Target: Phosphopantetheine-binding protein (the sequence may be one domain of it): MEDEIRAILNDSGVLGDAAWNIGSDVELRSLGVDSMQVVQILLEIERRLGIEVPDEKLVPETFRTIESIAAVVECVY

Starting binder, a nanobody numbered sequentially along the chain: QVQLQESGGGLVQAGGSLRLSCAASGSIISKGYTTWYRQAPGKQREWVATMLSESLIFYASSVEGRFTLSRDNAKNTVYLQMNSLKPEDTAVYYCNLIRRGVEYWGQGTQVTVSS

This is the structural model for those sequences.
Amino acid sequence: MEDEIRAILNDSGVLGDAAWNIGSDVELRSLGVDSMQVVQILLEIERRLGIEVPDEKLVPETFRTIESIAAVVECVY
Amino acid sequence: QVQLQESGGGLVQAGGSLRLSCAASGSIISKGYTTWYRQAPGKQREWVATMLSESLIFYASSVEGRFTLSRDNAKNTVYLQMNSLKPEDTAVYYCNLIRRGVEYWGQGTQVTVSS
């Protein structure tokens, strides 16, 4: 699942090519990912994977790292 | 078909407050992502705030600390509480809802802040 999240981060332009070189535990906020980009990431994940992330998983922790996003997405995919 | 209706706009003096409402015609507010946008004459539409969940709400830096999003699921309504209003907040405010990839817009409500 992490590779699919990295592909989304690349294709959306949120991280671009850096998406393939960043450790999965690096905080996205430290890379300059802002609020609108978090919304963009969520919408693109749901669109590309055909999933709906439940409300209880829509918390700040979910979008902290590539690893945390991937863990939540794997639970609902 | 879901319909969104904004209300609560009007004329207010700088430093004043208004509460905007966005009411949906179905039980969909708790199941979607709600965003407020605003557009002043001659300017591009500006993002104001987004609620992904009650635990994950984002604000534009220009309104953070002054505006508060909330929702009442029983009334199927989202609220934008606007405090400490400035003339720069003058715009038409639009409610947007995204659910399962479908986007819905209201018709907008005018907010005018006099100096």

Every structure and every effect on binding described here is a model's prediction, and none has been tested in the laboratory.

## Step 1: L52P and L56F

The pair L52P and L56F, both in CDR2, is predicted to diminish binding greatly, so the starting design remained the running best. In that design, L52 packed against the target's V39 and L42, while L56 sat against L58, V59, P60 and F63. The model could not place the new side chains with confidence. Proline restricts the backbone, which may have disturbed the loop, but the two swaps were not separated, so F56 cannot be judged alone.

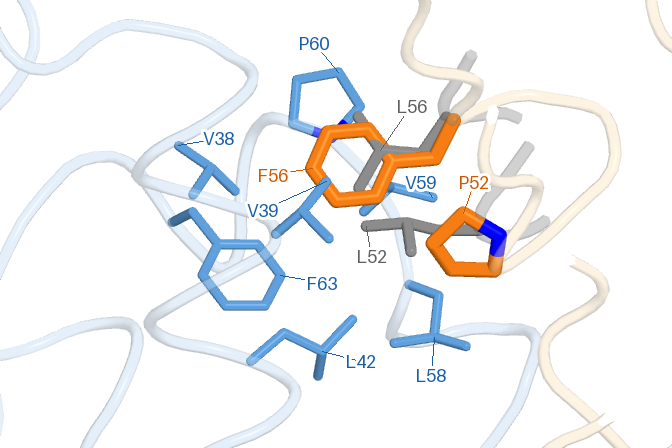
Close-up of L52P and L56F, with the old side chains in gray, the new ones in orange and target residues, including V39, L42, L58 and F63, in blue. Throughout, dashed lines are the polar contacts of just the one model drawn; the text goes by what most predictions agree on, which may be fewer bonds.

## Step 2: Y33F, L52S and I98G

Y33F in CDR1, L52S in CDR2 and I98G in CDR3 were made together. The trio is predicted to diminish binding greatly, and the running best did not change. Y33 had packed on L42, L43, E46 and L58 of the target and hydrogen-bonded to E46; L52 had covered V39 and L42, and I98 had rested on L43. No reliable arrangement emerged for the replacements. A likely reason is the loss of greasy surface, since serine is small and polar and glycine has no side chain to offer L43.

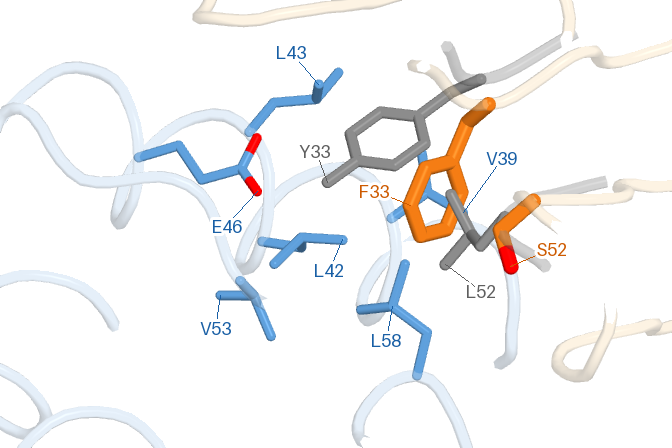
Close-up of Y33F and L52S beside target residues V39, L42, L43, E46 and L58.

## Step 3: Y33Q, S53G and L56N

Here Y33Q was joined by two CDR2 swaps, S53G and L56N. Binding is predicted to diminish greatly, and the running best was kept. Before the change, the side chain of S53 hydrogen-bonded to the backbone of the target's L58, between the larger contacts made by Y33 and L56. The modelled position of the new version was too uncertain to read contacts from. Polar asparagine is probably a poor match for the hydrophobic group L58, V59, P60 and F63, though the other two swaps may share the blame.

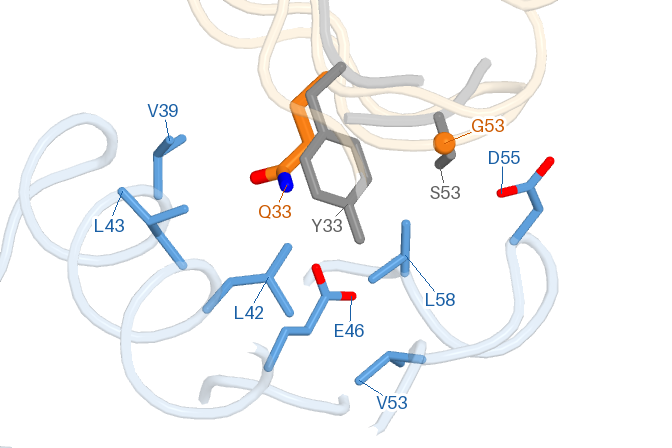
Close-up of Y33Q and S53G beside target residues L42, L43, E46, D55 and L58.

## Step 4: F58H and R100K

F58H in CDR2 and R100K in CDR3 are together predicted to diminish binding by a large margin, leaving the running best in place. H58 still packed on the target's S35, V38 and V39, as F58 had, and added a hydrogen bond to S35. R100 had formed a salt bridge with E52, whereas K100 made only slight contact there, despite carrying the same charge. Losing that charge pairing may have contributed, but the step does not divide the effect between the swaps.

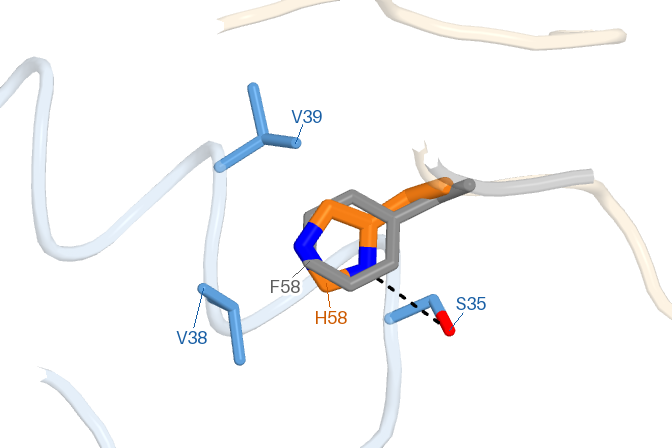
Close-up of F58H beside target residues S35, V38 and V39.

## Step 5: Y33F, F58E and I98Y

The combination of Y33F, F58E and I98Y is predicted to diminish binding, so the running best stood. F33 kept the packing of Y33 on L42, L43, E46 and L58 but lost the hydrogen bond to E46. E58 held the contacts with S35, V38 and V39 and gained a hydrogen bond to S35, and Y98 still touched L43. The binder's framework W47 also reached S35. A charged glutamate beside two valines is a plausible weakness that the extra hydrogen bond did not offset.

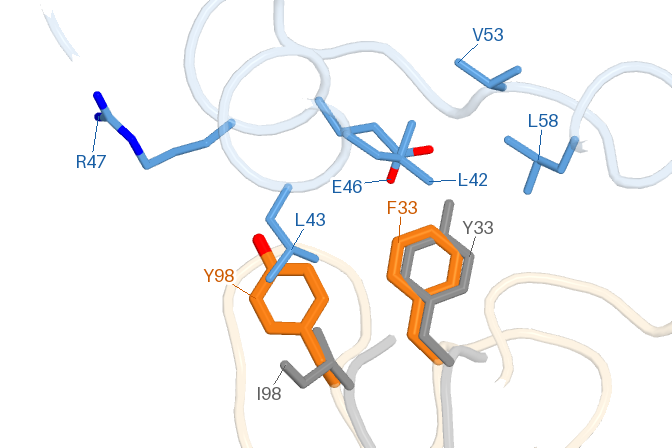
Close-up of Y33F and I98Y beside target residues L42, L43, E46, R47 and L58.

## Step 6: Y33T, L56R and F58N

Y33T, L56R and F58N replaced three large hydrophobic or aromatic side chains at once. The set is predicted to diminish binding greatly, and the running best was unchanged. Those positions had covered much of the target's surface, from L42 and L43 through L58 and F63 to S35, V38 and V39. The model gave no dependable placement for the new side chains. Threonine is smaller, arginine charged and asparagine polar, so a loss of hydrophobic cover is the likely cause.

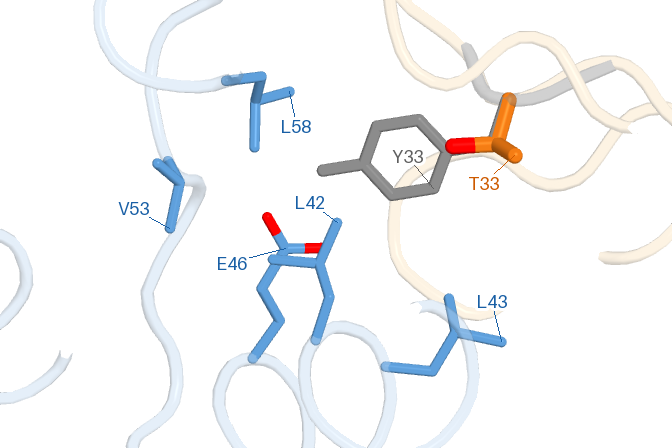
Close-up of Y33T, laid onto the earlier design's pose, beside target residues L42, L43, E46 and L58.

## Step 7: S55V and I98V

S55V in CDR2 and I98V in CDR3 are predicted to diminish binding, and the running best was retained. S55 had only brushed L58, V59 and P60 of the target, while V55 packed properly on V59. V98 still sat on L43, as I98 had. Judged by these contacts the design lost nothing, so they do not explain the result.

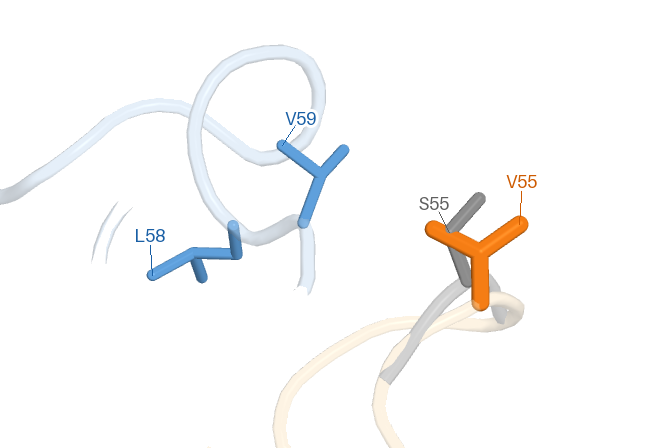
Close-up of S55V beside target residues L58 and V59.

## Step 8: Y33M and L56Y

Y33M and L56Y together are predicted to diminish binding greatly, so the next step again began from the starting design. Y56 kept every contact of L56 and added V38. M33, however, packed only on V39 and L43, giving up L42, E46 and L58 along with the hydrogen bond to E46. Elsewhere, R99 of the binder formed a salt bridge with E52, and T50 lost its contact with V39. Methionine has no polar group like tyrosine's hydroxyl, which may be part of the reason.

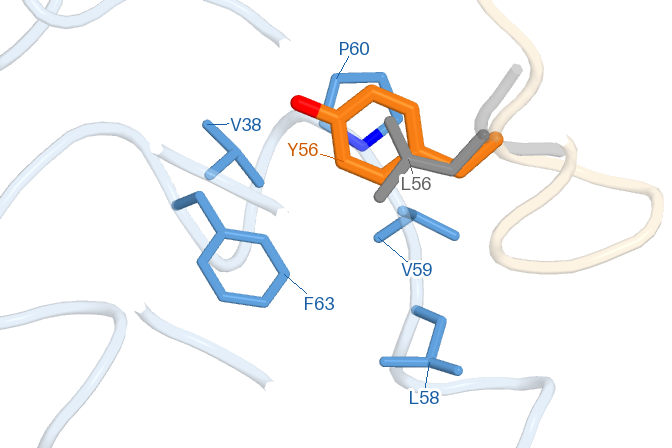
Close-up of L56Y beside target residues V38, L58, V59, P60 and F63.

## Step 9: T50P, L52P and L56A

Three CDR2 swaps, T50P, L52P and L56A, are predicted to diminish binding greatly, and the running best held. T50 had packed on V39, L52 on V39 and L42, and L56 on the group from L58 to F63. None of the new contacts could be modelled with confidence. Two prolines in one loop may have altered its shape, while alanine offers far less surface than leucine.

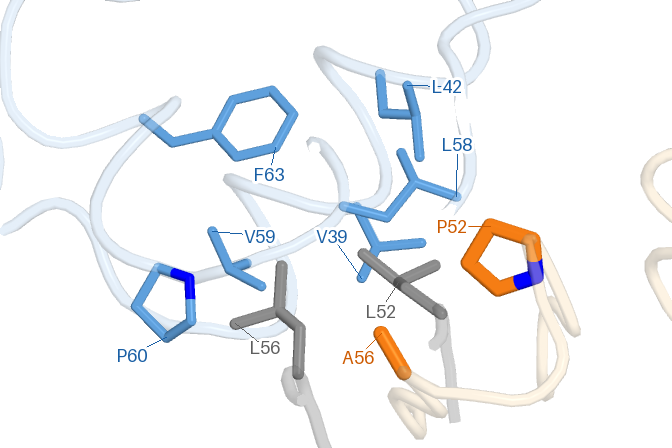
Close-up of L52P and L56A beside target residues V39, L42, L58, V59, P60 and F63.

## Step 10: K31G, L56M and F58N

K31G in CDR1, with L56M and F58N in CDR2, is predicted to diminish binding, leaving the running best as it was. M56 preserved all four contacts of L56, and position 31 made only slight contact with E52 before and after. N58 gained a hydrogen bond to S35 but lost its packing on V38. W47 picked up S35, and the salt bridge from R100 to E52 disappeared. Polar asparagine probably suits the valines less well than phenylalanine.

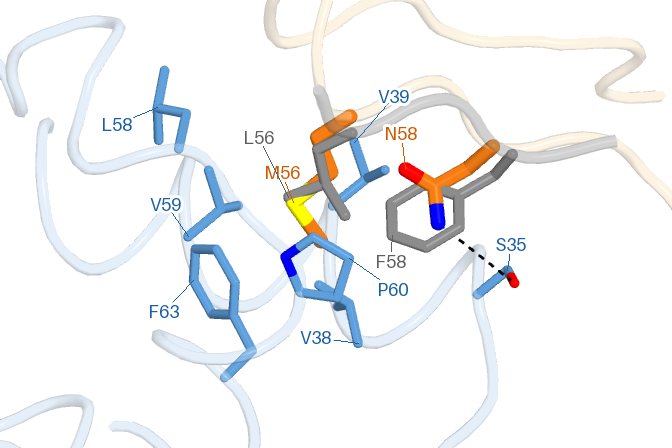
Close-up of L56M and F58N beside target residues S35, V38, V39, L58 and F63.

## Step 11: S53N and R100G

S53N and R100G are predicted to diminish binding, and the running best was not replaced. N53 kept the hydrogen bond to the backbone of L58 but no longer packed on that residue. G100, lacking a charged side chain, could not maintain the salt bridge with E52. The salt bridge between the binder's R71 and the target's D55 was also gone, as was the contact of L52 with V39. The lost charge pairings offer a reasonable explanation.

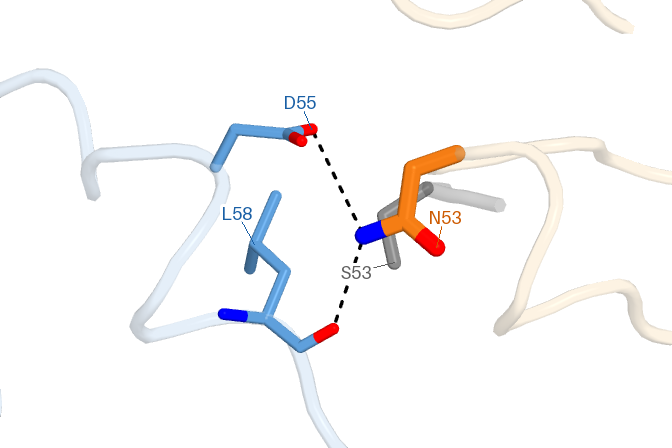
Close-up of S53N beside target residues D55 and L58.

## Step 12: E54S, F58L and G101R

E54S and F58L in CDR2 were combined with G101R in CDR3. This set is predicted to boost binding, and all three swaps were carried forward in a new running best. L58 still packed on S35 and V38 but not V39. R101 found a contact with R47 where G101 had none, and S54, like E54, had no steady one. W47 gained S35, while R71 lost its salt bridge with D55. These mixed changes do not clearly account for the gain, nor show which swap produced it.

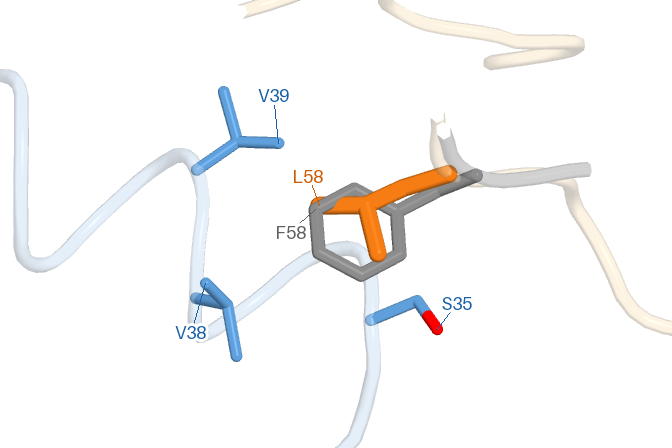
Close-up of F58L beside target residues S35, V38 and V39.

## Step 13: T34G and L56W

Added to the new running best, T34G in CDR1 and L56W in CDR2 are predicted to diminish binding, so neither was kept. W56 retained the contacts of L56 and reached V38 as well, and R101 now packed on E46 and G50. Position 34 had no steady contact in either version. S53 lost its hydrogen bond to the backbone of L58, a possible cost of fitting the bulkier tryptophan.

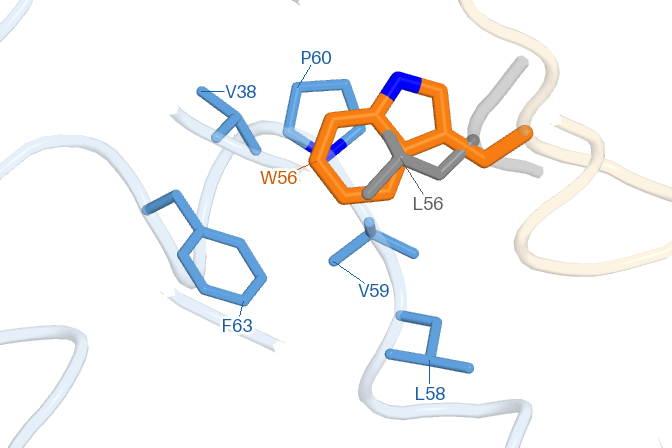
Close-up of L56W beside target residues V38, L58, V59, P60 and F63.

## Step 14: K31G, T34G and L56W

K31G, T34G and L56W are predicted to diminish binding, and the design from step 12 remained the running best. W56 made the same broad contacts as in step 13, and R101 again reached E46 and G50. This time S53 lost both its hydrogen bond and its packing on the target's L58, and the binder's own L58 came away from V38. Those losses may outweigh the wider reach of tryptophan.

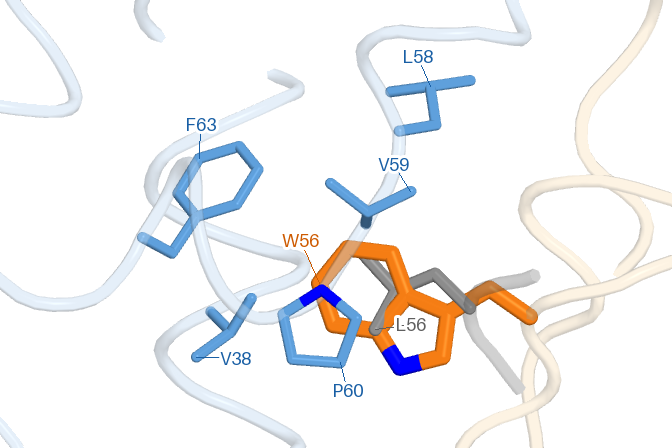
Close-up of L56W, made alongside K31G and T34G, beside target residues V38, L58, V59, P60 and F63.

## Step 15: I29V, K31G and L56W

I29V and K31G in CDR1, together with L56W, are predicted to diminish binding; the running best was unchanged. Neither CDR1 position had a steady contact before or after. W56 again covered V38 and the L58 to F63 group, with R101 on E46 and G50. The hydrogen bond from S53 and the contact between the binder's L58 and V38 were both lost, which may have offset the added surface.

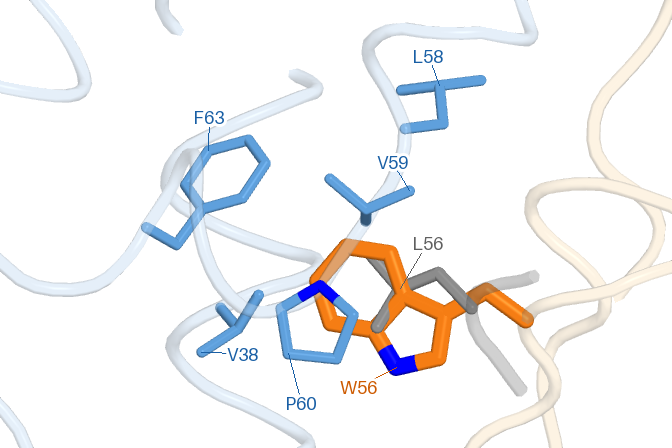
Close-up of L56W, made alongside I29V and K31G, beside target residues V38, L58, V59, P60 and F63.

## Step 16: S55G and L56W

S55G and L56W, neighbors in CDR2, are predicted to boost binding, and both entered the running best. W56 packed on V38, L58, V59, P60 and F63, while G55 gave up only the slight contacts of S55. S53 exchanged its contacts with L58 for a hydrogen bond to D55, S54 packed on D55, and L52 reached L58. The small glycine may have given tryptophan room to settle, though neither swap was tried alone.

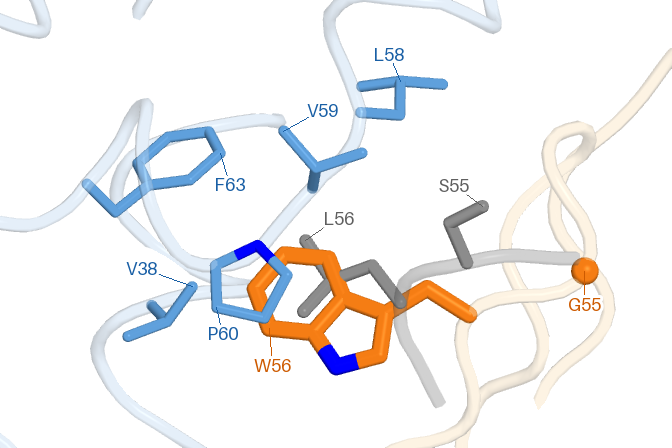
Close-up of S55G and L56W beside target residues V38, L58, V59, P60 and F63.

## The best design and its lessons

The best design overall is the one from step 16, carrying E54S, S55G, L56W, F58L and G101R. Its predicted gain over the start is large: QVQLQESGGGLVQAGGSLRLSCAASGSIISKGYTTWYRQAPGKQREWVATMLSSGWILYASSVEGRFTLSRDNAKNTVYLQMNSLKPEDTAVYYCNLIRRRVEYWGQGTQVTVSS

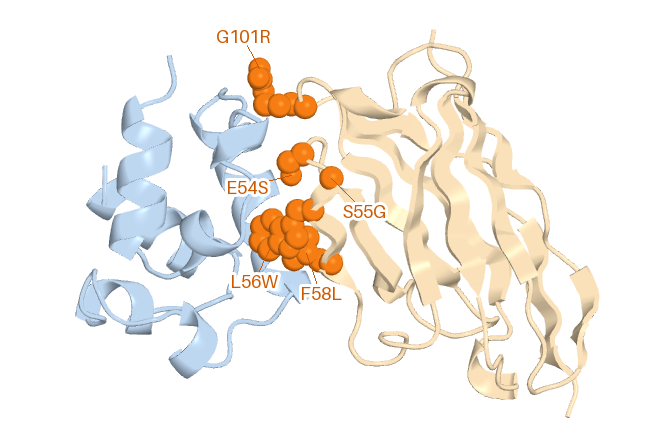
The whole final complex, with the target in pale blue, the binder in pale orange and the side chains that differ from the start as orange spheres.

The predictions favor a binder that covers this target's hydrophobic surface with well-matched side chains. Position 33 favors tyrosine, which packs on L42, L43, E46 and L58 and hydrogen-bonds to E46; every set replacing it fared worse. Position 56 needs a large hydrophobic side chain against L58, V59, P60 and F63. Tryptophan served there alongside G55, but not in the three sets that kept S55, each of which also changed CDR1.

Position 58 favors a hydrophobic residue near V38 and V39: leucine was in a winning set, while histidine, glutamate and asparagine were only in losing ones. Leucine at 52 and isoleucine at 98 are best kept, since no set changing either one helped. Around them, W47 and T50 add packing, and S53 and S54 supply hydrogen bonds near D55 and L58.

Arginine at 101 is promising near E46 and G50, though its own share of the gain is unknown. Replacing R100 coincided with losses, yet its salt bridge with E52 is not among the final design's main contacts, so its importance remains uncertain. The predictions advise against proline at 50 or 52 and polar or charged side chains at 56 or 58, with the caution that every swap was tested in company.